# Designing a minibinder for a phosphonate ABC transporter ATP-binding protein

Our target is a phosphonate ABC transporter ATP-binding protein.

Target sequence: MLSVRNIAKRLPDGRLLLKNISFEVEKGEFVGILGESGVGKTVLLRCINGLTQPDHGEVIINGINGDGGPQKINEKRGQELRKIRRKIGMIFQGSILVKRLSVLENVLTGGLGRISTVRSLLYGFTDEEVDSALGAIDKVGIRSLAYRRAETLSGGEMQRAAIARAIFQEPCLLLADEPVSNLDPKNTEAVLDYLKPLTQEMAIIGVFHAPKIVSQYCTRAIGIRDGNVVYDGNPFLSDNTLEAIYSTGKHAPGATVDKTFPSPRETVTEWKQEDKDGAAMQIS

Starting minibinder: GEEEKEEIEKELERIEKLQEKYISNEDLREDLLELARDILEDEDYDYEEIAERLKEIIEKHGVTEEQIQDILLVFMNSDLYMDFIDALQEIKIQ

Predicted structure:
């Protein structure tokens, strides 16, 4: 599905933020990315979505509509990149909606990448498209709000509407940048309860502040420290693993990558380098 | 080809009409239309450049959050909409 290979990224101020990031993600996985604030989790999602170009490395996505072989996102520009990004859903922290439009109208805009501009301008959306958008709104638990203007929504309701817009896009990969950071506990649970079943149709990569969310909802955890992957494996993180990911100014206590949850495409080659016996099997 | 160029000009005409409806600042309309033209005509235009130019336009004209909503209404039915919504999310305009 997704291959992130040796990604490096330097910020405009010259700081090397990402040094050598590699991992694989398959359909059915919900990957939680953890790390200290400012370690580069958001920048990594931007590289994957093609919103930012990495200085080195590759982002490869395959299995998009069965259109053939792998697509290197970082080598695409213009219309080619737009076609690939139409299959990548992106949920931002505090997503922007068009406040004067209804929830339904906002969600329908997620389909504009796959709907002809001429048809949408001349005929509007079909009954099937509207029903599909209402289905997405129902999945995030705000069906009763479908006809309300976005400006009348609470922050949690707005975020659910943004998730519905991303679902209506029909992505193969969903990227979520702190999708619940501004939500109270009930809305947090509701959003994550709706995100997790989507793994039946796609892969999900989420950036989270709280490790507890990753252990409760994700199928896999990736920890980033000092521009490198320092953990990749089981979402049930030990205190030693958490210290390796979040300890500032301390020596890492021998951080290891847990290979019980490898990606299927690079498993054999990389496992020989990671010192884990027999952990070459796909966990998805 | 000639069909692609004609389609681009039709899209720019739609954008120009909608701008007159929702955006009162003529200089802002001109900058946005120029950006839209550059994106549509240059198949190699990259996303970071779109975001940088949109940020410059926002800063140049002191574009408020309310005016961002007007811009979104102008572009909501165009090929540029998802590019603009994504770029605005990256800028994180208050």
């Amino acid at each position: 599905m997704l291959s992130v290979r040796n990604i490096a990224k330097r910020l405009p101020d010259g700081r090397l933020l990402l040094k050598n990031i590699s991992f694989e993600v398959e359909k059915g996985e919900f990957v939680g990315i953890l790390g200290e604030s400012g370690v580069g989790k958001t920048v990594l999602l931007r590289c994957i979505n093609g919103l930012t170009q990495p200085d080195h490395g590759e982002v490869i996505i395959n299995g998009i509509n069965g259109d053939g072989g792998p697509q290197k996102i970082n080598e695409k520009r213009g219309q080619e990149l737009r076609k690939i990004r139409r299959k990548i859903g992106m949920i931002f922290q505090g997503s922007i909606l068009v406040k004067r439009l209804s929830v339904l109208e906002n969600v329908l805009t997620g389909g504009l990448g796959r709907i002809s501009t001429v048809r949408s301008l001349l005929y509007g959306f079909t009954d099937e498209e509207v029903d599909s958008a209402l289905g997405a709104i129902d999945k995030v638990g705000i069906r009763s709000l479908a006809y309300r203007r976005a400006e009348t929504l609470s922050g949690g309701e707005m975020q659910r509407a943004a998730i519905a817009r991303a679902i209506f896009q029909e992505p193969c990969l969903l990227l979520a940048d702190e999708p619940v950071s501004n939500l109270d506990p009930k809305n947090t649970e509701a959003v994550l309860d709706y995100l997790k079943p989507l793994t039946q149709e796609m892969a999900i990569i989420g950036v989270f502040h709280a490790p507890k969310i990753v252990s409760q909802y994700c199928t896999r955890a990736i920890g980033i420290r000092d521009g490198n992957v320092v953990y990749d494996g089981n979402p049930f993180l030990s205190d030693n693993t958490l210290e390796a990911i979040y300890s500032t100014g301390k020596h890492a206590p021998g951080a290891t990558v847990d290979k019980t949850f490898p990606s299927p495409r690079e498993t054999v080659t990389e496992w020989k380098q990671e010192d884990k016996d027999g952990a070459a099997m796909q966990i998805s | 080809g000639e069909e692609e160029k004609e389609e681009i000009e039709k899209e720019l005409e739609r954008i120009e009409k909608l701008q007159e409806k929702y955006i009162s600042n003529e200089d802002l309309r001109e900058d946005l239309l120029e950006l839209a033209r550059d994106i549509l005509e240059d198949e190699d235009y990259d996303y970071e450049e779109i975001a940088e130019r949109l940020k410059e336009i926002i800063e140049k004209h002191g574009v408020t959050e309310e005016q961002i909503q007007d811009i979104l209404l102008v572009f909501m039915n165009s090929d540029l909409y998802m590019d603009f919504i994504d770029a605005l999310q990256e800028i994180k305009i208050q």

Every structure here is computed, and the effect of each mutation is inferred from a predicted interface rather than measured.

## Contacts near the target's Leu121, Arg100 and Phe92

We begin with Arg14→Phe in the binder's helix 1 and Asp70→Asn in its helix 4. The prediction is essentially unchanged, so we keep the starting design. Arg14 rests against the target's Leu121, whereas Phe14 finds no lasting partner. Asp70 forms a salt bridge with the target's Arg100, which neutral Asn70 only grazes. Neither contact seems essential, although a new salt bridge from the binder's Asp79 to the target's Arg86 may compensate.

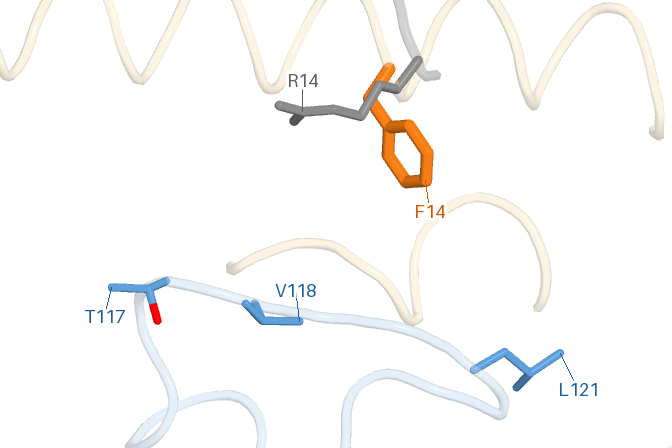
Arg14→Phe, with the old side chain in gray, the new one in orange, and the target's Thr117, Val118 and Leu121 in blue. In every panel, a dashed line is a polar contact in that particular model; some don't hold up in repeat predictions, and the text doesn't count them.

Now take Gln89→Thr, in helix 5. This mutant comes out ahead in the prediction and becomes the best design so far. Glutamine lies against the target's Phe92, Ser95 and Ile96 and hydrogen-bonds to the Ile96 backbone. Threonine gives up that bond but keeps the hydrophobic partners, while the binder's Asp86 and Glu90 also settle against Phe92. Perhaps the shorter side chain lets the helix sit more snugly.

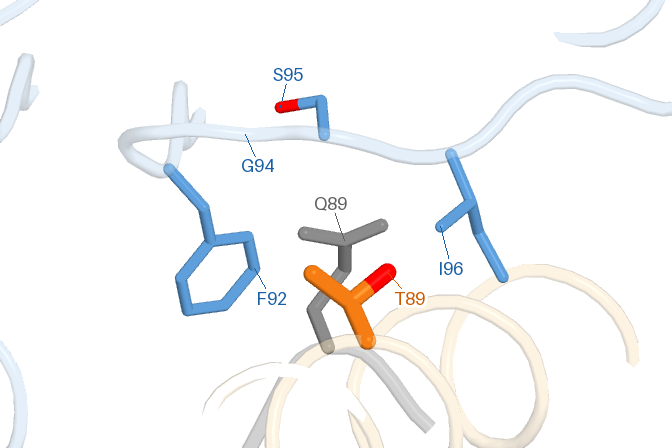
Gln89→Thr beside the target's Phe92, Gly94, Ser95 and Ile96.

## Helix 3 and the loop leading into it

In helix 3, Glu48→Thr with Ile50→Ala is predicted to impair binding, and we keep neither. Glu48 hydrogen-bonds to the target's Thr52; threonine touches Thr52 and Gln53 without that bond. Ala50 loses isoleucine's faint contact with the target's Arg82. The missing hydrogen bond is a plausible cause, but we cannot separate the two mutations.

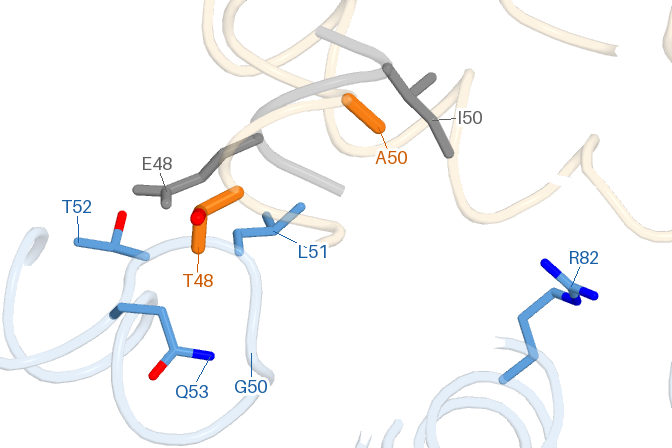
Glu48→Thr and Ile50→Ala, with the target's Gly50, Leu51, Thr52, Gln53 and Arg82.

Next we combine Glu11→Gln, in helix 1, with Glu43→Asp, in the loop before helix 3. We expect a stronger binder, and both mutations carry forward. Position 11 has no persistent target contact either way. Position 43 trades a backbone hydrogen bond with the target's Gly78 for a bond to the Gln79 backbone, and the neighboring Asp44 gains a salt bridge to the target's Arg77. A better-seated loop could explain this, though neither mutation is tested alone.

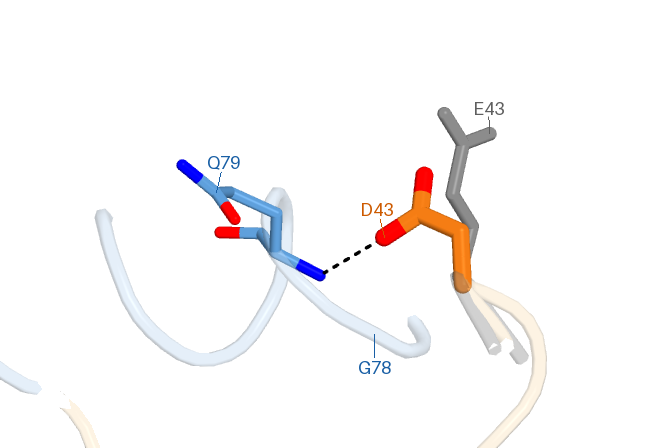
Glu43→Asp next to the target's Gly78 and Gln79.

What about Tyr22→Ser, in helix 1, together with Glu48→Phe? The pair comes out behind in the prediction and is dropped. Neither residue at position 22 engages the target. In the best design so far, Glu48 hydrogen-bonds to the target's Thr52 and the backbone of Gln53; phenylalanine can only lean on Thr52. Nearby bonds to the target's Arg77 and Gln79 also disappear. Losing the polar side chain may loosen this region, although Ser22 could affect the binder's own fold.

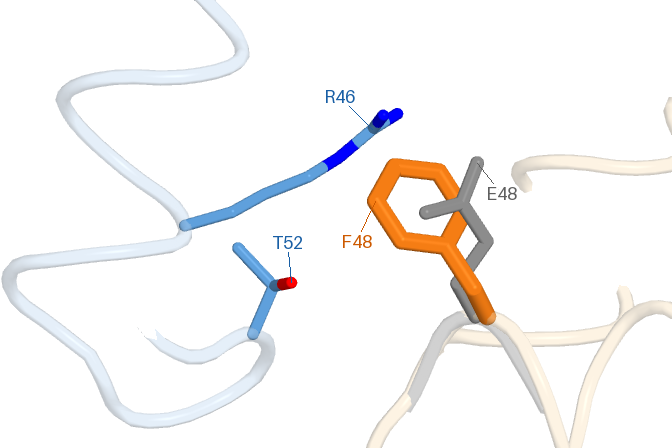
Glu48→Phe near the target's Arg46 and Thr52, with the old binder laid onto the new pose.

## Polar contacts along the helices and loop

Gln69→Ala in helix 4, combined with Asp86→Glu in helix 5, is predicted to destabilize the complex severely, so we discard both. Gln69 normally hydrogen-bonds to the backbone of the target's Leu97 and Lys99, which alanine's side chain cannot do. Asp86 pairs with the target's Arg85 and lies against Phe92; glutamate keeps the charge but reaches farther. The mutant has no reliable docked position, so we cannot read its contacts or say which change matters.

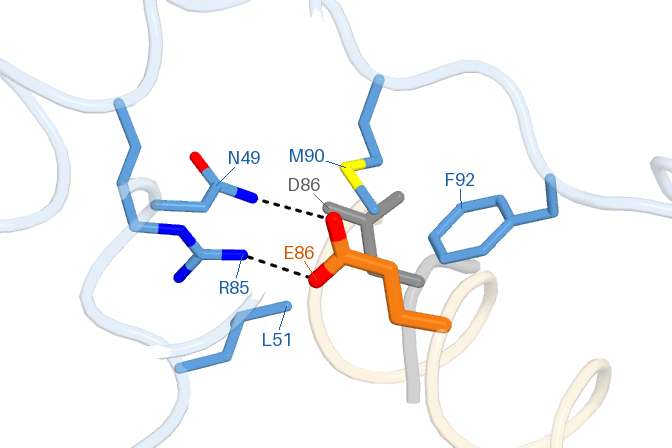
Asp86→Glu, with the target's Asn49, Leu51, Arg85, Met90 and Phe92.

With Glu90→Ser alone, also in helix 5, we expect a weaker binder, and glutamate stays. Glu90 forms a salt bridge with the target's Arg46 and rests on Phe92. Serine, short and uncharged, hardly reaches Arg46. This position appears to need charge, length or both.

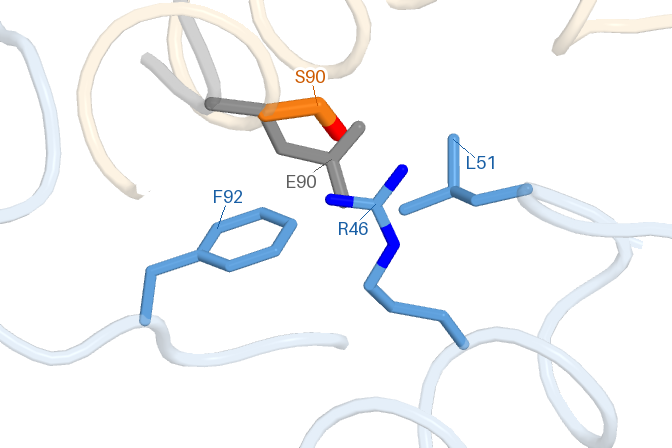
Glu90→Ser beside the target's Arg46, Leu51 and Phe92.

Back in helix 3, Glu48→Leu by itself is predicted to impair binding and is set aside. Leucine only brushes the target's Leu51 and Thr52, losing glutamate's hydrogen bonds to Thr52 and Gln53. The preceding loop also loses bonds to the target's Arg77 and Gln79. Threonine, phenylalanine and leucine all lack glutamate's charge and polar reach, and this isolated mutation gives our clearest evidence that those properties matter.

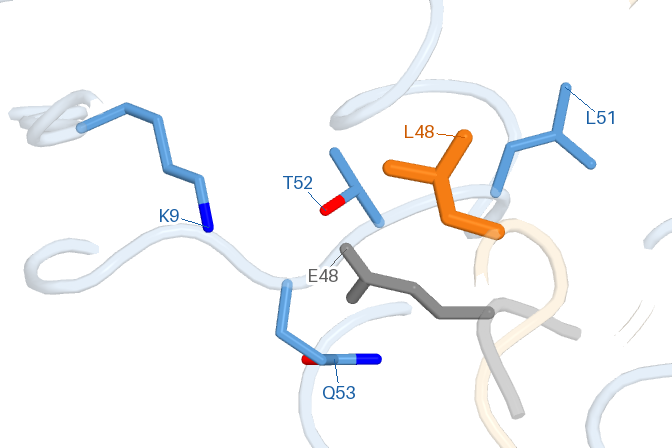
Glu48→Leu among the target's Lys9, Leu51, Thr52 and Gln53.

Within that loop, Tyr45→Glu falls behind in the prediction, so we retain tyrosine. Both residues make the same backbone hydrogen bond to the target's Gly78. Yet the binder's Asp44 and Glu49 lose their salt bridges to the target's Arg77. The ring may help shape the loop, or another negative charge may disturb an already acidic stretch.

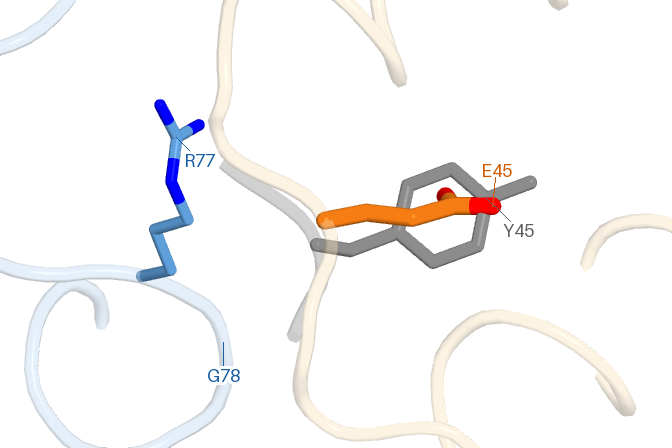
Tyr45→Glu alongside the target's Arg77 and Gly78.

Over in helix 4, Met76→Ser is predicted to improve binding, and it joins the best design so far. Methionine nestles against the target's Leu101, Thr109 and Leu121, while serine only skims that area. Elsewhere, the binder's Glu7 and Gln11 reach the target's Thr117, and its Ile39 gains a backbone hydrogen bond to the target's Gln79, although some other hydrogen bonds are lost. The local contacts do not explain the gain; removing bulk may let the binder settle differently.

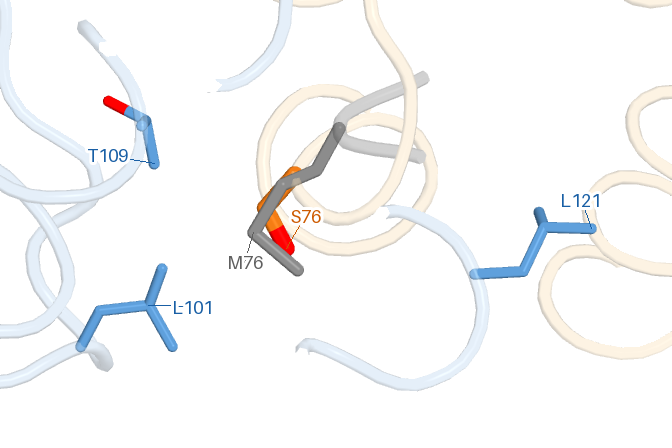
Met76→Ser facing the target's Leu101, Thr109 and Leu121.

## Around the target's arginines and Leu51

Consider Ile39→Ser in helix 2 with Glu49→Gln in helix 3. This mutant is expected to be a much weaker binder, and we leave it behind. Ile39 lies against the target's Arg82 and bonds through its backbone to Gln79; serine retains only a glancing contact with Arg82. Neutral Gln49 loses glutamate's salt bridge to the target's Arg77, and the bridge from the binder's Asp44 goes too. Lost packing and lost charge pairing could both contribute.

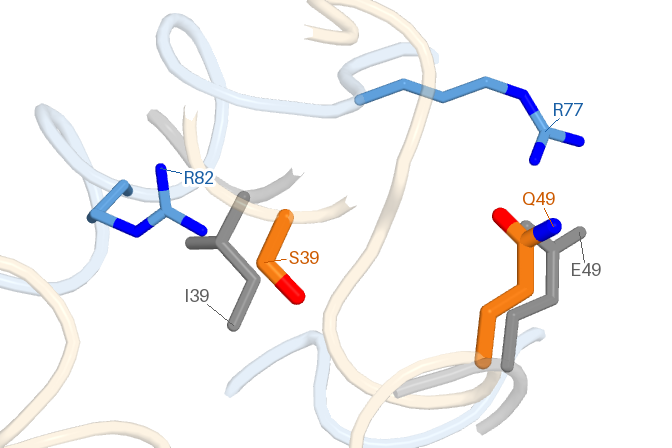
Ile39→Ser and Glu49→Gln, with the target's Arg77 and Arg82.

Now we pair Asp70→Glu, in helix 4, with Ser78→Tyr, in the following loop. The prediction puts this mutant far behind, and neither mutation is kept. Glu70 preserves the salt bridge to the target's Arg100. Ser78 just grazes the target's Leu112, whereas tyrosine lies against Leu121. Meanwhile, the binder's Ile39 and Glu49 lose their hold on the target's Gln79, Arg82 and Arg77. The bulky ring may shift the binder, but we have not isolated its effect.

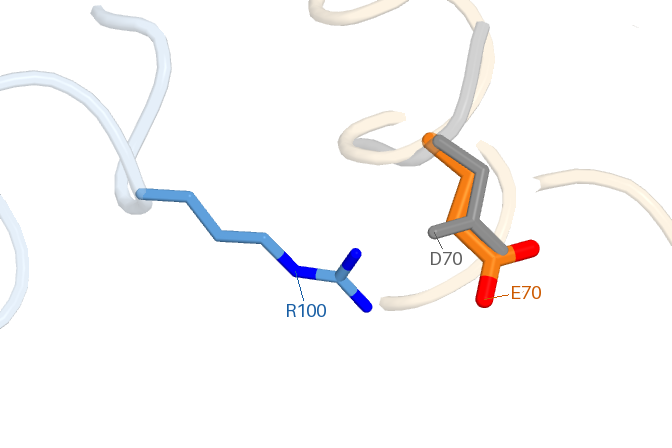
Asp70→Glu beside the target's Arg100.

Tyr47→Met in helix 3, together with Ala87→Leu in helix 5, is predicted to stabilize the complex, and we adopt both. Methionine keeps tyrosine's contacts with the target's Leu51, Leu81 and Arg85 and adds Gly50. Leu87 lightly touches the target's Leu51, where alanine has no steady contact. The binder's Glu48 also regains its hydrogen bond to the target's Gln53 backbone. Flexible, nonpolar side chains may fit this patch better, though the credit belongs to the pair.

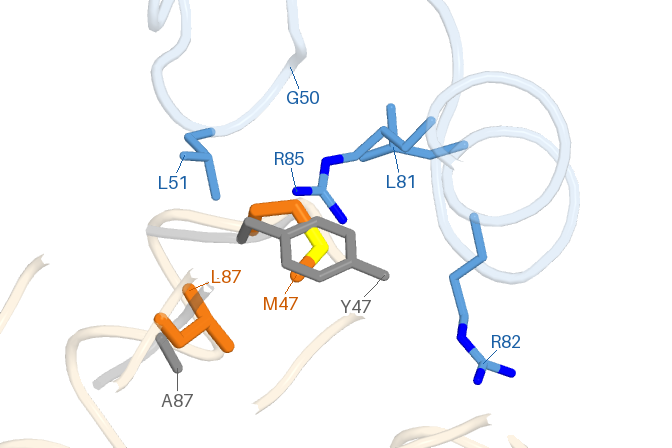
Tyr47→Met and Ala87→Leu, with the target's Gly50, Leu51, Leu81, Arg82 and Arg85.

In the loop after helix 2, Asp42→Gly makes no appreciable difference to the prediction, so aspartate remains. Either residue only skirts the target's Gly78 and Gln79, which suggests that this side chain contributes little.

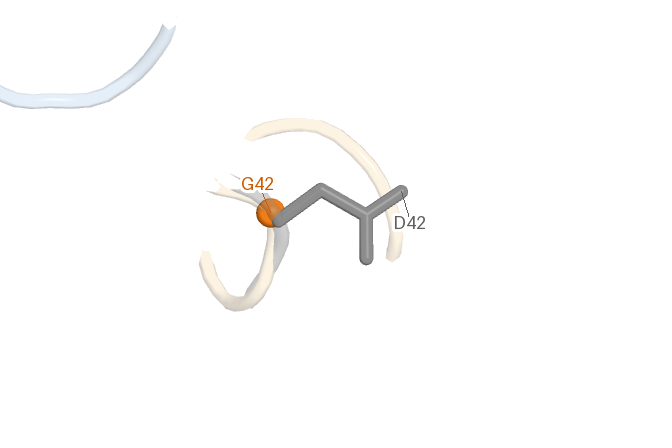
Asp42→Gly, with no target residue close enough to be drawn.

## What this target wants

The best design overall carries Glu11→Gln, Glu43→Asp, Tyr47→Met, Met76→Ser, Ala87→Leu and Gln89→Thr. It has a confidently modelled interface and is expected to be a much stronger binder than our starting design.

Its sequence: GEEEKEEIEKQLERIEKLQEKYISNEDLREDLLELARDILEDDDYDMEEIAERLKEIIEKHGVTEEQIQDILLVFSNSDLYMDFIDLLTEIKIQ

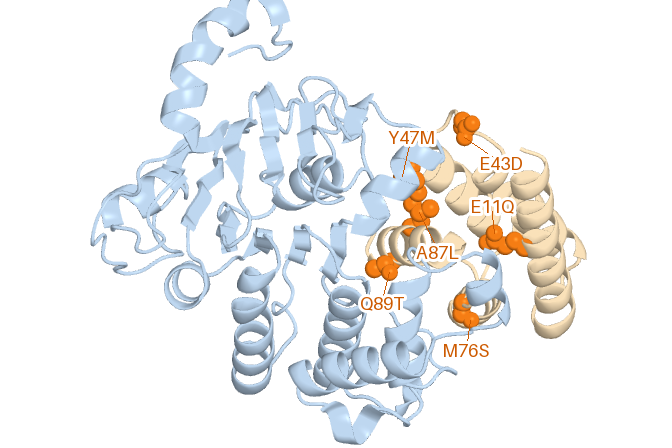
The whole final complex, with the target in pale blue, the binder in pale orange and the side chains that differ from the start as orange spheres.

The predictions favor acidic binder residues facing the target's basic ones. The clearest cases are Glu48, which reaches the target's Lys9, Thr52 and Gln53, and Glu90, opposite its Arg46. The binder's Asp44, Asp46 and Glu49 gather around the target's Arg77, while Asp79, Asp83 and Asp86 meet its Arg82, Arg85 and Arg86.

Between those charges, the predictions favor well-fitted side chains: tyrosine at binder position 45, compact threonine at 89 against the target's Phe92, small serine at 76, and the Met47 and Leu87 pair near the target's Leu51. The binder's Leu72, Leu73, Tyr81 and Ile85 cover the target's hydrophobic stretch from Ile96 to Leu101, though we have not varied them.

On this computed evidence, avoid hydrophobic replacements at binder position 48, serine at 90 and an extra acid at 45. The largest predicted losses come from paired mutations, so the cautious choice is to preserve Gln69 and Asp86, Ile39 and Glu49, and Asp70 alongside a small residue at 78.